Engineer: A tryptophan on one of the target's helices is the most distinctive residue at this site. The target is a terminase-like family protein from Alphaproteobacteria, possibly just one domain of it, and the binder is an 85-residue minibinder.

Target: MPFDALHDWCVGLERDLDPVARLSHWIGHAPDPWQVEAFTTQASEIALRVGRQAGKTSVLAARAVEELHVPDSLTICVAPAERQAKIIAREIGQQLRRTDLVITRSTLTELEMSNGARAVALPSTSDTIRGYPSVALLIIDECAFLQGENGGEDLISGVLPMLTKDGQVFFSSTPAGKNNYFARLFLDAKHGDGIHRIVVRGTDIPRLAEKVERMRRTLSATKFRQEIEVEMLADGQAYFDLSIIEQATSTTEVAICPKL

Starting binder: SEMERIEAAFARMSLEDQKNFIRILIEGASKSGGFVPELYNSKSSLRARIAKYEEDVEDPSFSELKKMAARYAIEIKKERLKELE

Modelled complex:
């Protein structure tokens, strides 16, 4: 039978009343429990230490799409490099096609909605990053890999004051040793109980089981511990090369990026 | 259209039958375990969704079915908002 208009309306109502239903719709599949936890948290600061390819970018984009429903809201997404910033911006744009929101301006790194809400994706090296007031949502993607002094602390201390009083910040990464701001969110007691920490190893995610076993055979033991098991290694052992992110679509190998 | 026929049938129902129909739809839509008050993610998002439904209730192009569903959704979301405050 052709399409049932009542059924479609009821599905739309379910998505509005059930945040898990709309998360599933936006990311295109049933969410993992950790993705639901990240999407629905009431905490002001959230740290996601979750295995490579587990869907961190997808849930972060969904959180941004949720915030874009708030008129005039501002979401800032920060990544170590411009290429990575474009990836999260693209994901937000793709998910917006599954909403009733109307895009009035779209570039590779900025989206503006008819309700005045904006999402801006910037590399950590951007000169304009500190020029944004009243940020409702701050997403710092690949936080352990931020460049600059004190493992990204200078950047983060400069952008956190931009948050509104009720704003949220998400720190998201696989680890890169212990000597960076992201690692200190887990290791340094002064951050305390105020941070909602979500730690999920790739080996603990059933839907990734085949991919994880393939990576176990193809990655070095050190890379597997860092990227899949999300272990914070001693800094002399930590993987330094961001090219592994550029090779995320490779099925059998990780190559060193020439851009080093 | 099929939806227009359903909306017309709804409008002819008694008030008691209309309330029962909406209750069944809303409860069905919220049963997936996802509407858990402790898990809803922001006060600002709740307020924005409520405001949209309040506009819908006043829009003469909306059917009585959709307006009544919007009123019930507003009630649910306001209750959740109160719990967060």
């Amino acid at each position: 039978m052709p399409f049932d208009a009542l059924h479609d309306w009821c599905v739309g109502l379910e998505r509005d009343l059930d945040p898990v239903a709309r998360l599933s719709h936006w990311i295109g599949h049933a969410p993992d429990p950790w993705q639901v936890e990240a999407f629905t948290t009431q905490a002001s600061e959230i740290a996601l230490r979750v295995g490579r390819q587990a869907g961190k970018t997808s849930v972060l984009a969904a959180r941004a799409v949720e915030e874009l429903h708030v008129p005039d809201s501002l979401t800032i997404c920060v990544a170590p490099a411009e290429r990575q910033a474009k990836i999260i911006a693209r994901e937000i744009g793709q998910q917006l096609r599954r909403t009733d929101l109307v895009i009035t301006r779209s570039t590779l790194t900025e989206l503006e909605m008819s309700n005045g809400a904006r999402a801006v994706a910037l590399p950590s090296t951007s000169d304009t990053i500190r020029g944004y007031p009243s940020v409702a949502l701050l997403i710092i993607d690949e936080c352990a890999f931020l460049q600059g002094e004190n493992g990204g602390e200078d950047l983060i201390s400069g952008v956190l004051p931009m948050l509104t009083k009720d704003g949220q910040v998400f720190f998201s990464s696989t680890p890169a040793g212990k000597n960076n701001y992201f690692a200190r969110l887990f290791l340094d007691a002064k951050h305390g109980d105020g941070i909602h920490r979500i730690v999920v190893r790739g080996t603990d995610i059933p839907r990734l089981a085949e991919k994880v076993e393939r990576m176990r055979r193809t990655l070095s033991a050190t890379k597997f511990r860092q990227e899949i098991e999300v272990e914070m290694l001693a800094d002399g052992q930590a993987y330094f090369d961001l090219s592994i992110i550029e090779q995320a679509t490779s099925t059998t190998e990780v190559a060193i990026c020439p851009k080093l | 259209s099929e939806m227009e026929r359903i909306e017309a049938a709804f409008a002819r129902m008694s008030l008691e039958d209309q309330k029962n129909f909406i209750r069944i739809l809303i409860e069905g839509a919220s049963k997936s375990g996802g509407f858990v008050p402790e898990l809803y993610n922001s006060k600002s998002s709740l307020r924005a969704r409520i405001a949209k439904y309040e506009e819908d209730v006043e829009d003469p192009s909306f059917s009585e079915l959709k307006k009544m569903a919007a009123r019930y959704a507003i009630e649910i979301k306001k209750e959740r908002l109160k719990e967060l405050e």

Analyst: That tryptophan is W9, and the binder's first, second and fourth helices gather around it. A binder loop runs past target T40 and Q42, while helix 3 faces target D16, E66 and V70. All structures here are predicted, and every binding outcome is computed from them, not measured. Each mutant is compared with the running best, initially the starting binder.

Engineer: What happens with S32R in the binder's loop and K66F in helix 4?

Analyst: Together they are predicted to destabilize the complex. Arginine turns a hydrogen bond with target D18 into a salt bridge and reaches target V20. But phenylalanine only grazes target W9, where lysine lay against it, and binder M3 loses target L6. The looser packing may outweigh the charge pairing, though neither change is tested alone.

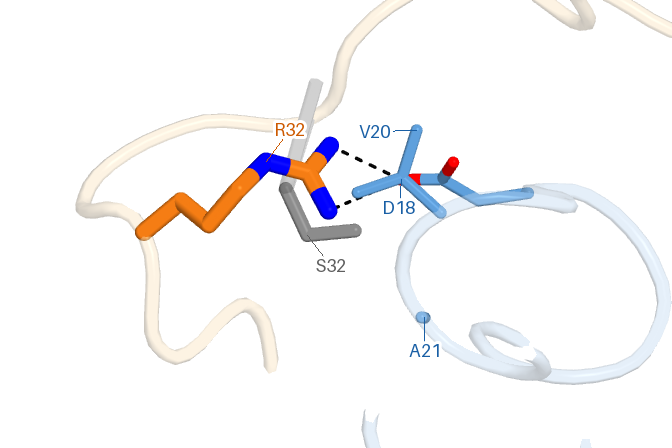
S32R near target D18 and V20, with the old binder laid onto the new pose, the old side chain gray, the new one orange and target residues blue. Throughout, dashed lines are the polar contacts of just the one model drawn; some don't hold up in repeat predictions, and the text doesn't count them.

Engineer: And A29H, in helix 2?

Analyst: The predicted effect is neutral. Alanine touches target E14, and histidine adds target C10 and V11. There seems to be room for the ring but no reward, so alanine stays.

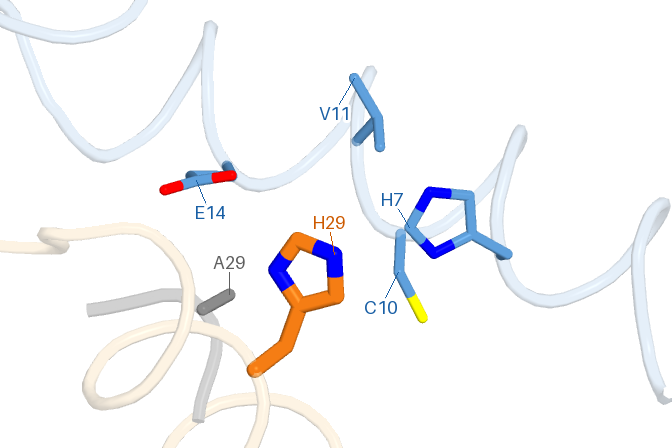
A29H near target C10, V11 and E14, with the old binder laid onto the new pose.

Engineer: What about N41S, in the loop?

Analyst: This mutant is predicted to bind better and becomes the running best. Asparagine hydrogen-bonds to the backbone of target F39 and rests against target T40 and E66. Serine trades these for a hydrogen bond to target R22, keeping the backbone bond to target Q42. Binder S44 also gains a bond to target E67, so a smaller residue may let this region settle more comfortably.

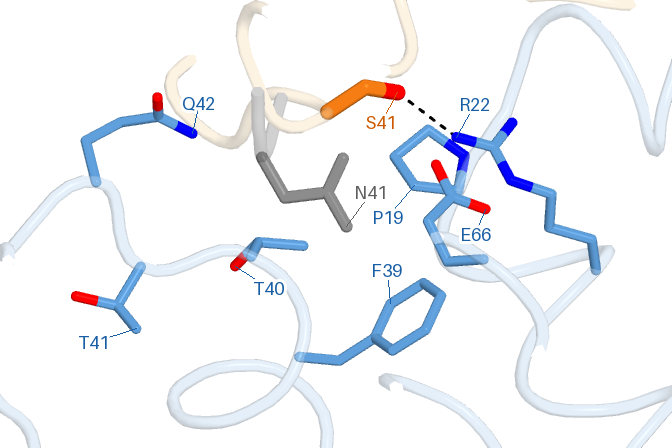
N41S with target R22, F39, T40, Q42 and E66.

Engineer: Next door, S42L?

Analyst: The modelled interaction gets weaker. Serine only skims the target, whereas leucine leans on target R63. However, binder S41 loses its backbone bond to target Q42, and binder S44 and S45 lose contacts with target E67 and E66. The added bulk probably displaces its neighbours.

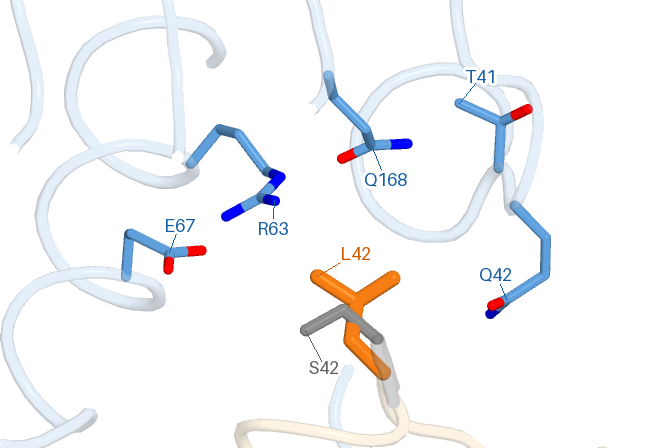
S42L with target Q42, R63 and E67.

Engineer: How does F35W fare, earlier in the loop?

Analyst: Predicted binding is essentially unchanged. In the running best, phenylalanine just brushes target D18, and tryptophan does no more against target L17. A larger ring apparently adds little so far out, and F35 stays.

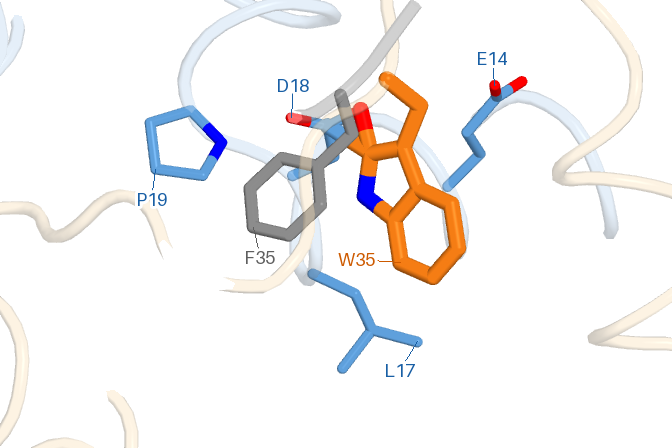
F35W with target L17 and D18.

Engineer: And Y53F, in helix 3?

Analyst: It is a poorer predicted binder. Phenylalanine still lies against target D16 and reaches target L13, but it lacks the hydroxyl that hydrogen-bonds to D16. The salt bridge from binder K77 to D16 disappears too. That carboxylate seems to need polar partners.

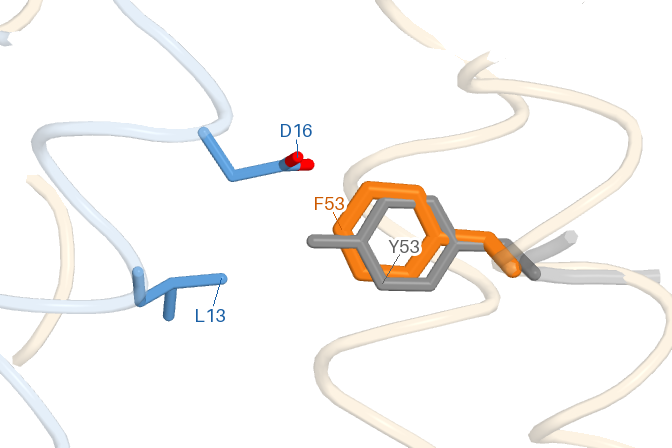
Y53F with target L13 and D16.

Engineer: What does M3W do in helix 1?

Analyst: It is predicted to destabilize the complex severely. Methionine fits against target A5 and W9, while tryptophan contacts target L6 and W9. Binder E2 loses its hydrogen bond to the backbone of target F3, and binder I26 loses target L17. A rigid ring may shift the helices where a flexible chain can adapt.

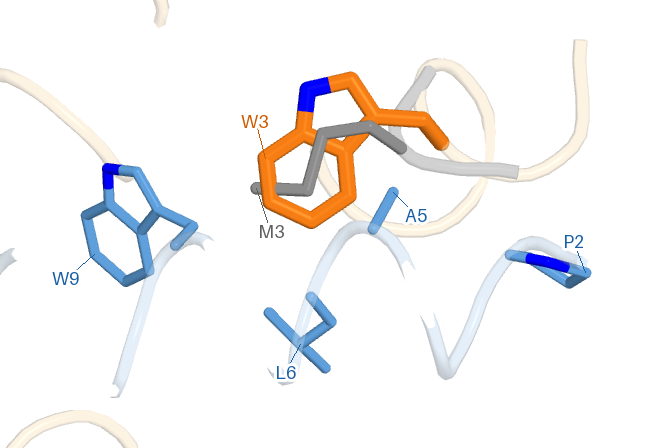
M3W with target A5, L6 and W9.

Engineer: Back in the loop, S41V?

Analyst: The predicted effect is positive, making this the running best. Valine gives up serine's hydrogen bond to target R22 but nestles against target F39, R63 and E66. The backbone bond to target Q42 survives, and binder Y40 gains another bond to Q42. Compact nonpolar packing appears to be worth more here than the hydroxyl.

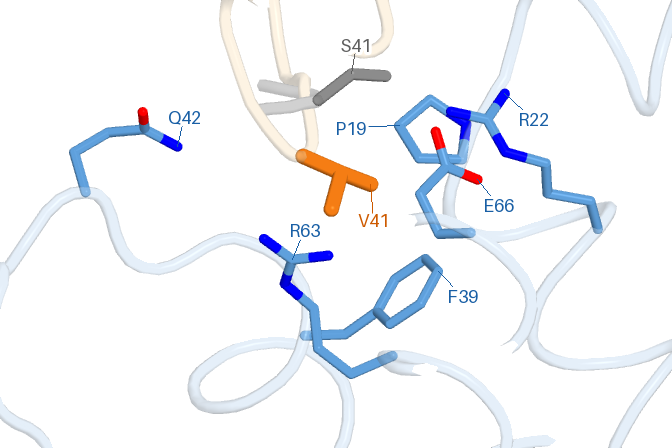
S41V with target R22, F39, Q42, R63 and E66.

Engineer: What about E2Y in helix 1 together with A29E in helix 2?

Analyst: The pair is predicted to bind much worse. Tyrosine touches target P2 and F3 but loses glutamate's hydrogen bond to the F3 backbone. At binder position 29, alanine's contacts with target L13 and E14 vanish, and glutamate finds no stable replacement. Repulsion from E14 is plausible, but either change could be responsible.

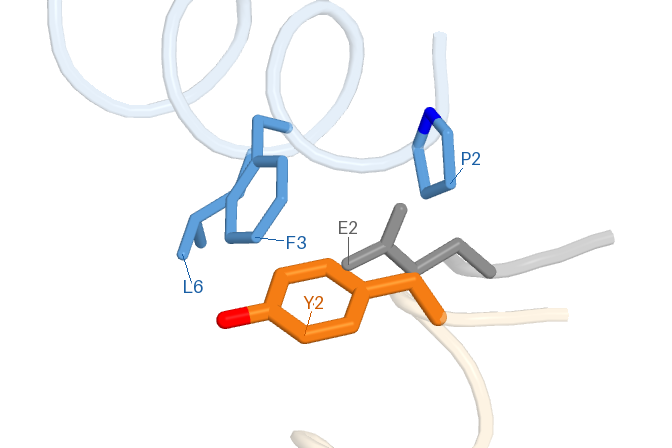
E2Y with target P2, F3 and L6.

Engineer: And Y40W, in the loop?

Analyst: The modelled interaction holds about level. Tryptophan reproduces tyrosine's packing and hydrogen bonds with target Q42, including the backbone one. Either ring seems to serve, and tyrosine is kept.

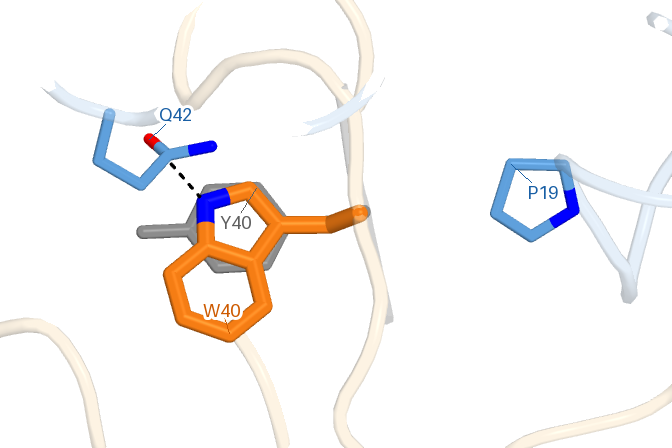
Y40W with target P19 and Q42.

Engineer: How about E2L with L39M, in helix 1 and the loop?

Analyst: The predicted effect is strongly negative. Leucine at binder position 2 contacts target P2 and F3 but cannot supply glutamate's hydrogen bond. Methionine at 39 leaves target T40 for P19 and V20, and binder M3 loses target W9. Both mutants that replace E2 fare badly, which hints that its bond matters, but each carries a second change.

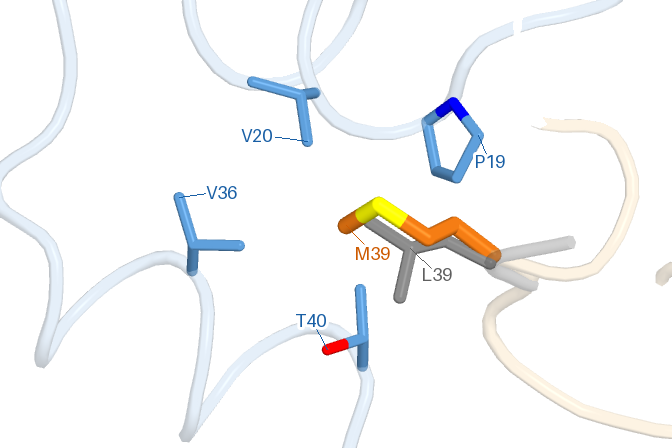
L39M with target P19, V20 and T40.

Engineer: What happens with A48K, in helix 3?

Analyst: It is a far poorer predicted binder. Alanine sits against target V70, and with lysine the model cannot place the binder reliably. A charge may be unwelcome beside that nonpolar residue, but there are no trustworthy new contacts to explain the result.

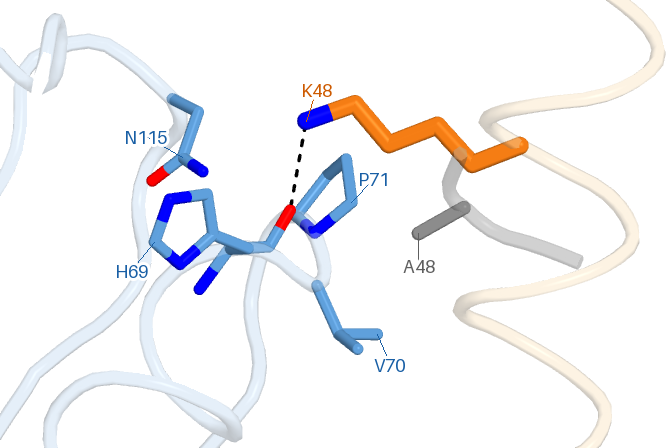
A48K with target H69 and V70.

Engineer: And A69L with A73G, both in helix 4?

Analyst: Binding is predicted to be worse. Leucine touches target W9 just as alanine does, while glycine loses alanine's faint contact with target L17. These contacts explain little. Leucine might crowd W9, or glycine might loosen the helix.

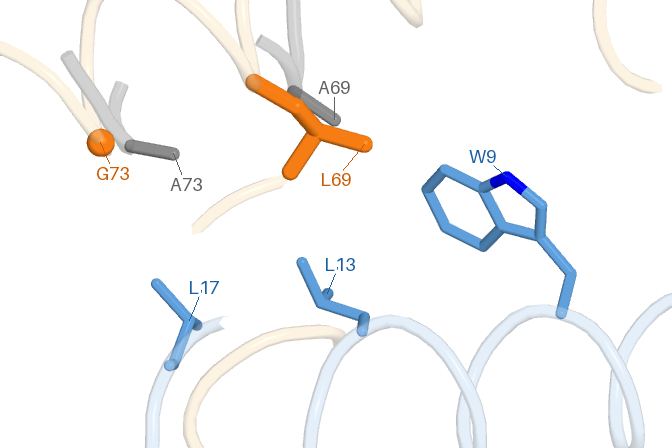
A69L and A73G with target W9, L13 and L17.

Engineer: What does A48M do?

Analyst: It leaves predicted stability about where it is. Methionine keeps alanine's contact with target V70 and extends to target H69. Elsewhere, binder S42 gains a hydrogen bond to target E67 while binder Y40 loses one to target Q42. Length alone therefore seems an unlikely cause of lysine's trouble. Alanine stays.

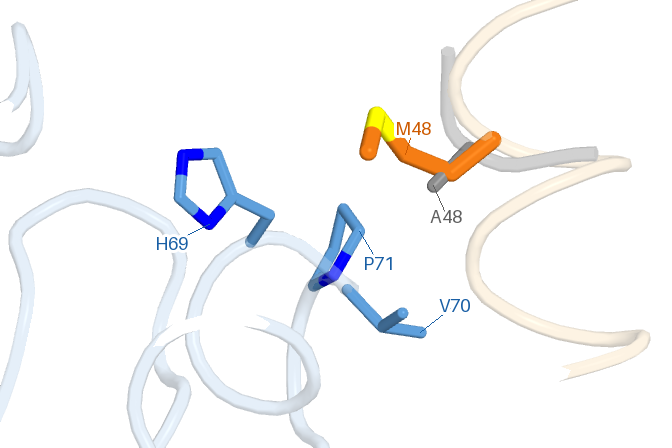
A48M with target H69 and V70.

Engineer: And V41Y, in the loop?

Analyst: The modelled interaction gets much weaker. Tyrosine abandons valine's place against target F39, R63 and E66, reaching toward target P19 and R22 and hydrogen-bonding to the backbone of target L17 and D18. Binder L39 loses target T40, and binder Y40 loses a bond to target Q42. The ring is probably too big for valine's niche, and its new bonds do not compensate.

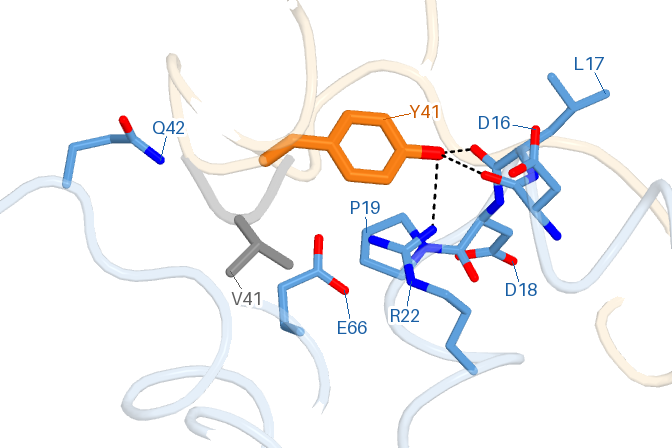
V41Y with target L17, D18, P19, R22 and E66.

Engineer: What about L25I in helix 2 with R49V in helix 3?

Analyst: They are predicted to stabilize the complex, and this mutant becomes the running best. Isoleucine keeps leucine's contact with target W9 and adds target C10. Arginine at 49 forms salt bridges with target D16 and E66, but also sits close to the positive target R22. Valine hardly reaches the target, binder K52 now pairs with D16, and binder K77 moves from D16 to the backbone of target L17. Relieved repulsion or better packing could explain the gain, and neither change is isolated.

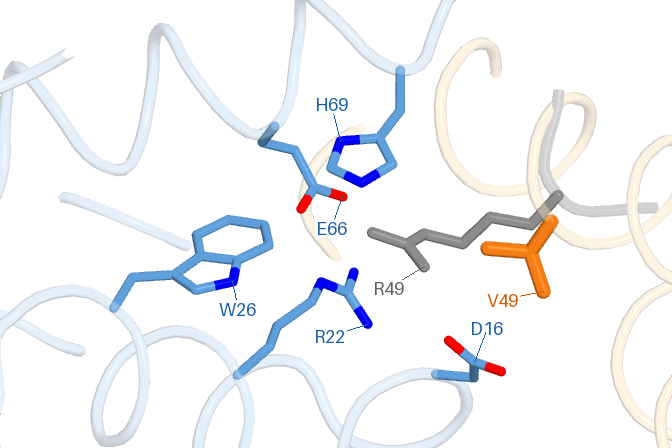
R49V with target D16, R22 and E66.

Engineer: And L39S in the loop with A69G in helix 4?

Analyst: This mutant is predicted to bind far worse. Serine only skims target T40, where leucine sits firmly, and glycine retains just a trace of alanine's contact with target W9. Binder E2 also loses hydrogen bonds to the backbone of target D4 and A5. Both changes strip away nonpolar surface, a likely cost that cannot be divided between them.

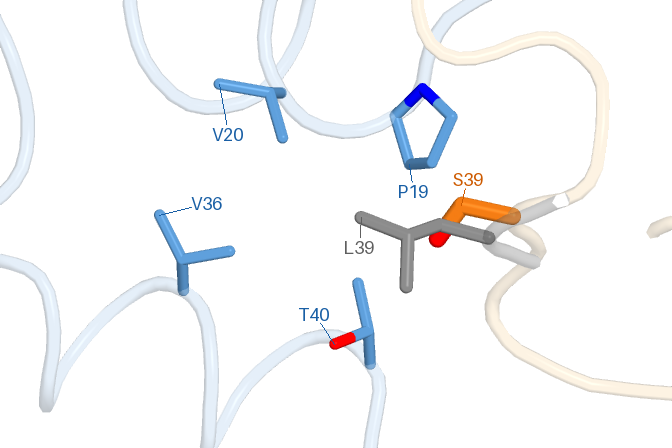
L39S with target P19, V20 and T40.

Engineer: Which design comes out best overall?

Analyst: The one carrying L25I, N41V and R49V, with position 41 reached by way of serine. It is predicted to bind far better than the start, and its interface is modelled with confidence.

Final binder: SEMERIEAAFARMSLEDQKNFIRIIIEGASKSGGFVPELYVSKSSLRAVIAKYEEDVEDPSFSELKKMAARYAIEIKKERLKELE

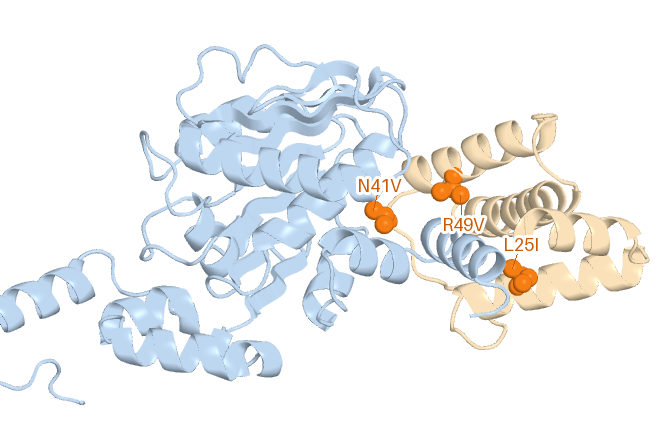
The whole final complex, with the target pale blue, the binder pale orange and side chains that differ from the start as orange spheres.

Engineer: So what does this target want from a binder?

Analyst: The predictions favor close packing around target W9, supplied by binder M3, I25, L65, A69 and the aliphatic stem of K66, with E2 hydrogen-bonding to the target's N-terminal backbone. In the loop they favor leucine at 39 against target T40, tyrosine or tryptophan at 40 against target Q42, compact valine at 41 and small serine at 42. Target D16 is best served by polar partners, here the hydroxyl of binder Y53 and the charge of K52. Beside target V70, binder position 48 suits an uncharged residue such as alanine or methionine.

They disfavor large rings at binder positions 3 and 41, leucine at 42, lysine at 48 and losing the hydroxyl at 53. Paired changes suggest, less firmly, keeping E2, L39 and A69, and avoiding an acid at 29 near target E14 or a positive charge at 49 near target R22. Extra contacts tend not to help in these models when they cost the neighbours theirs.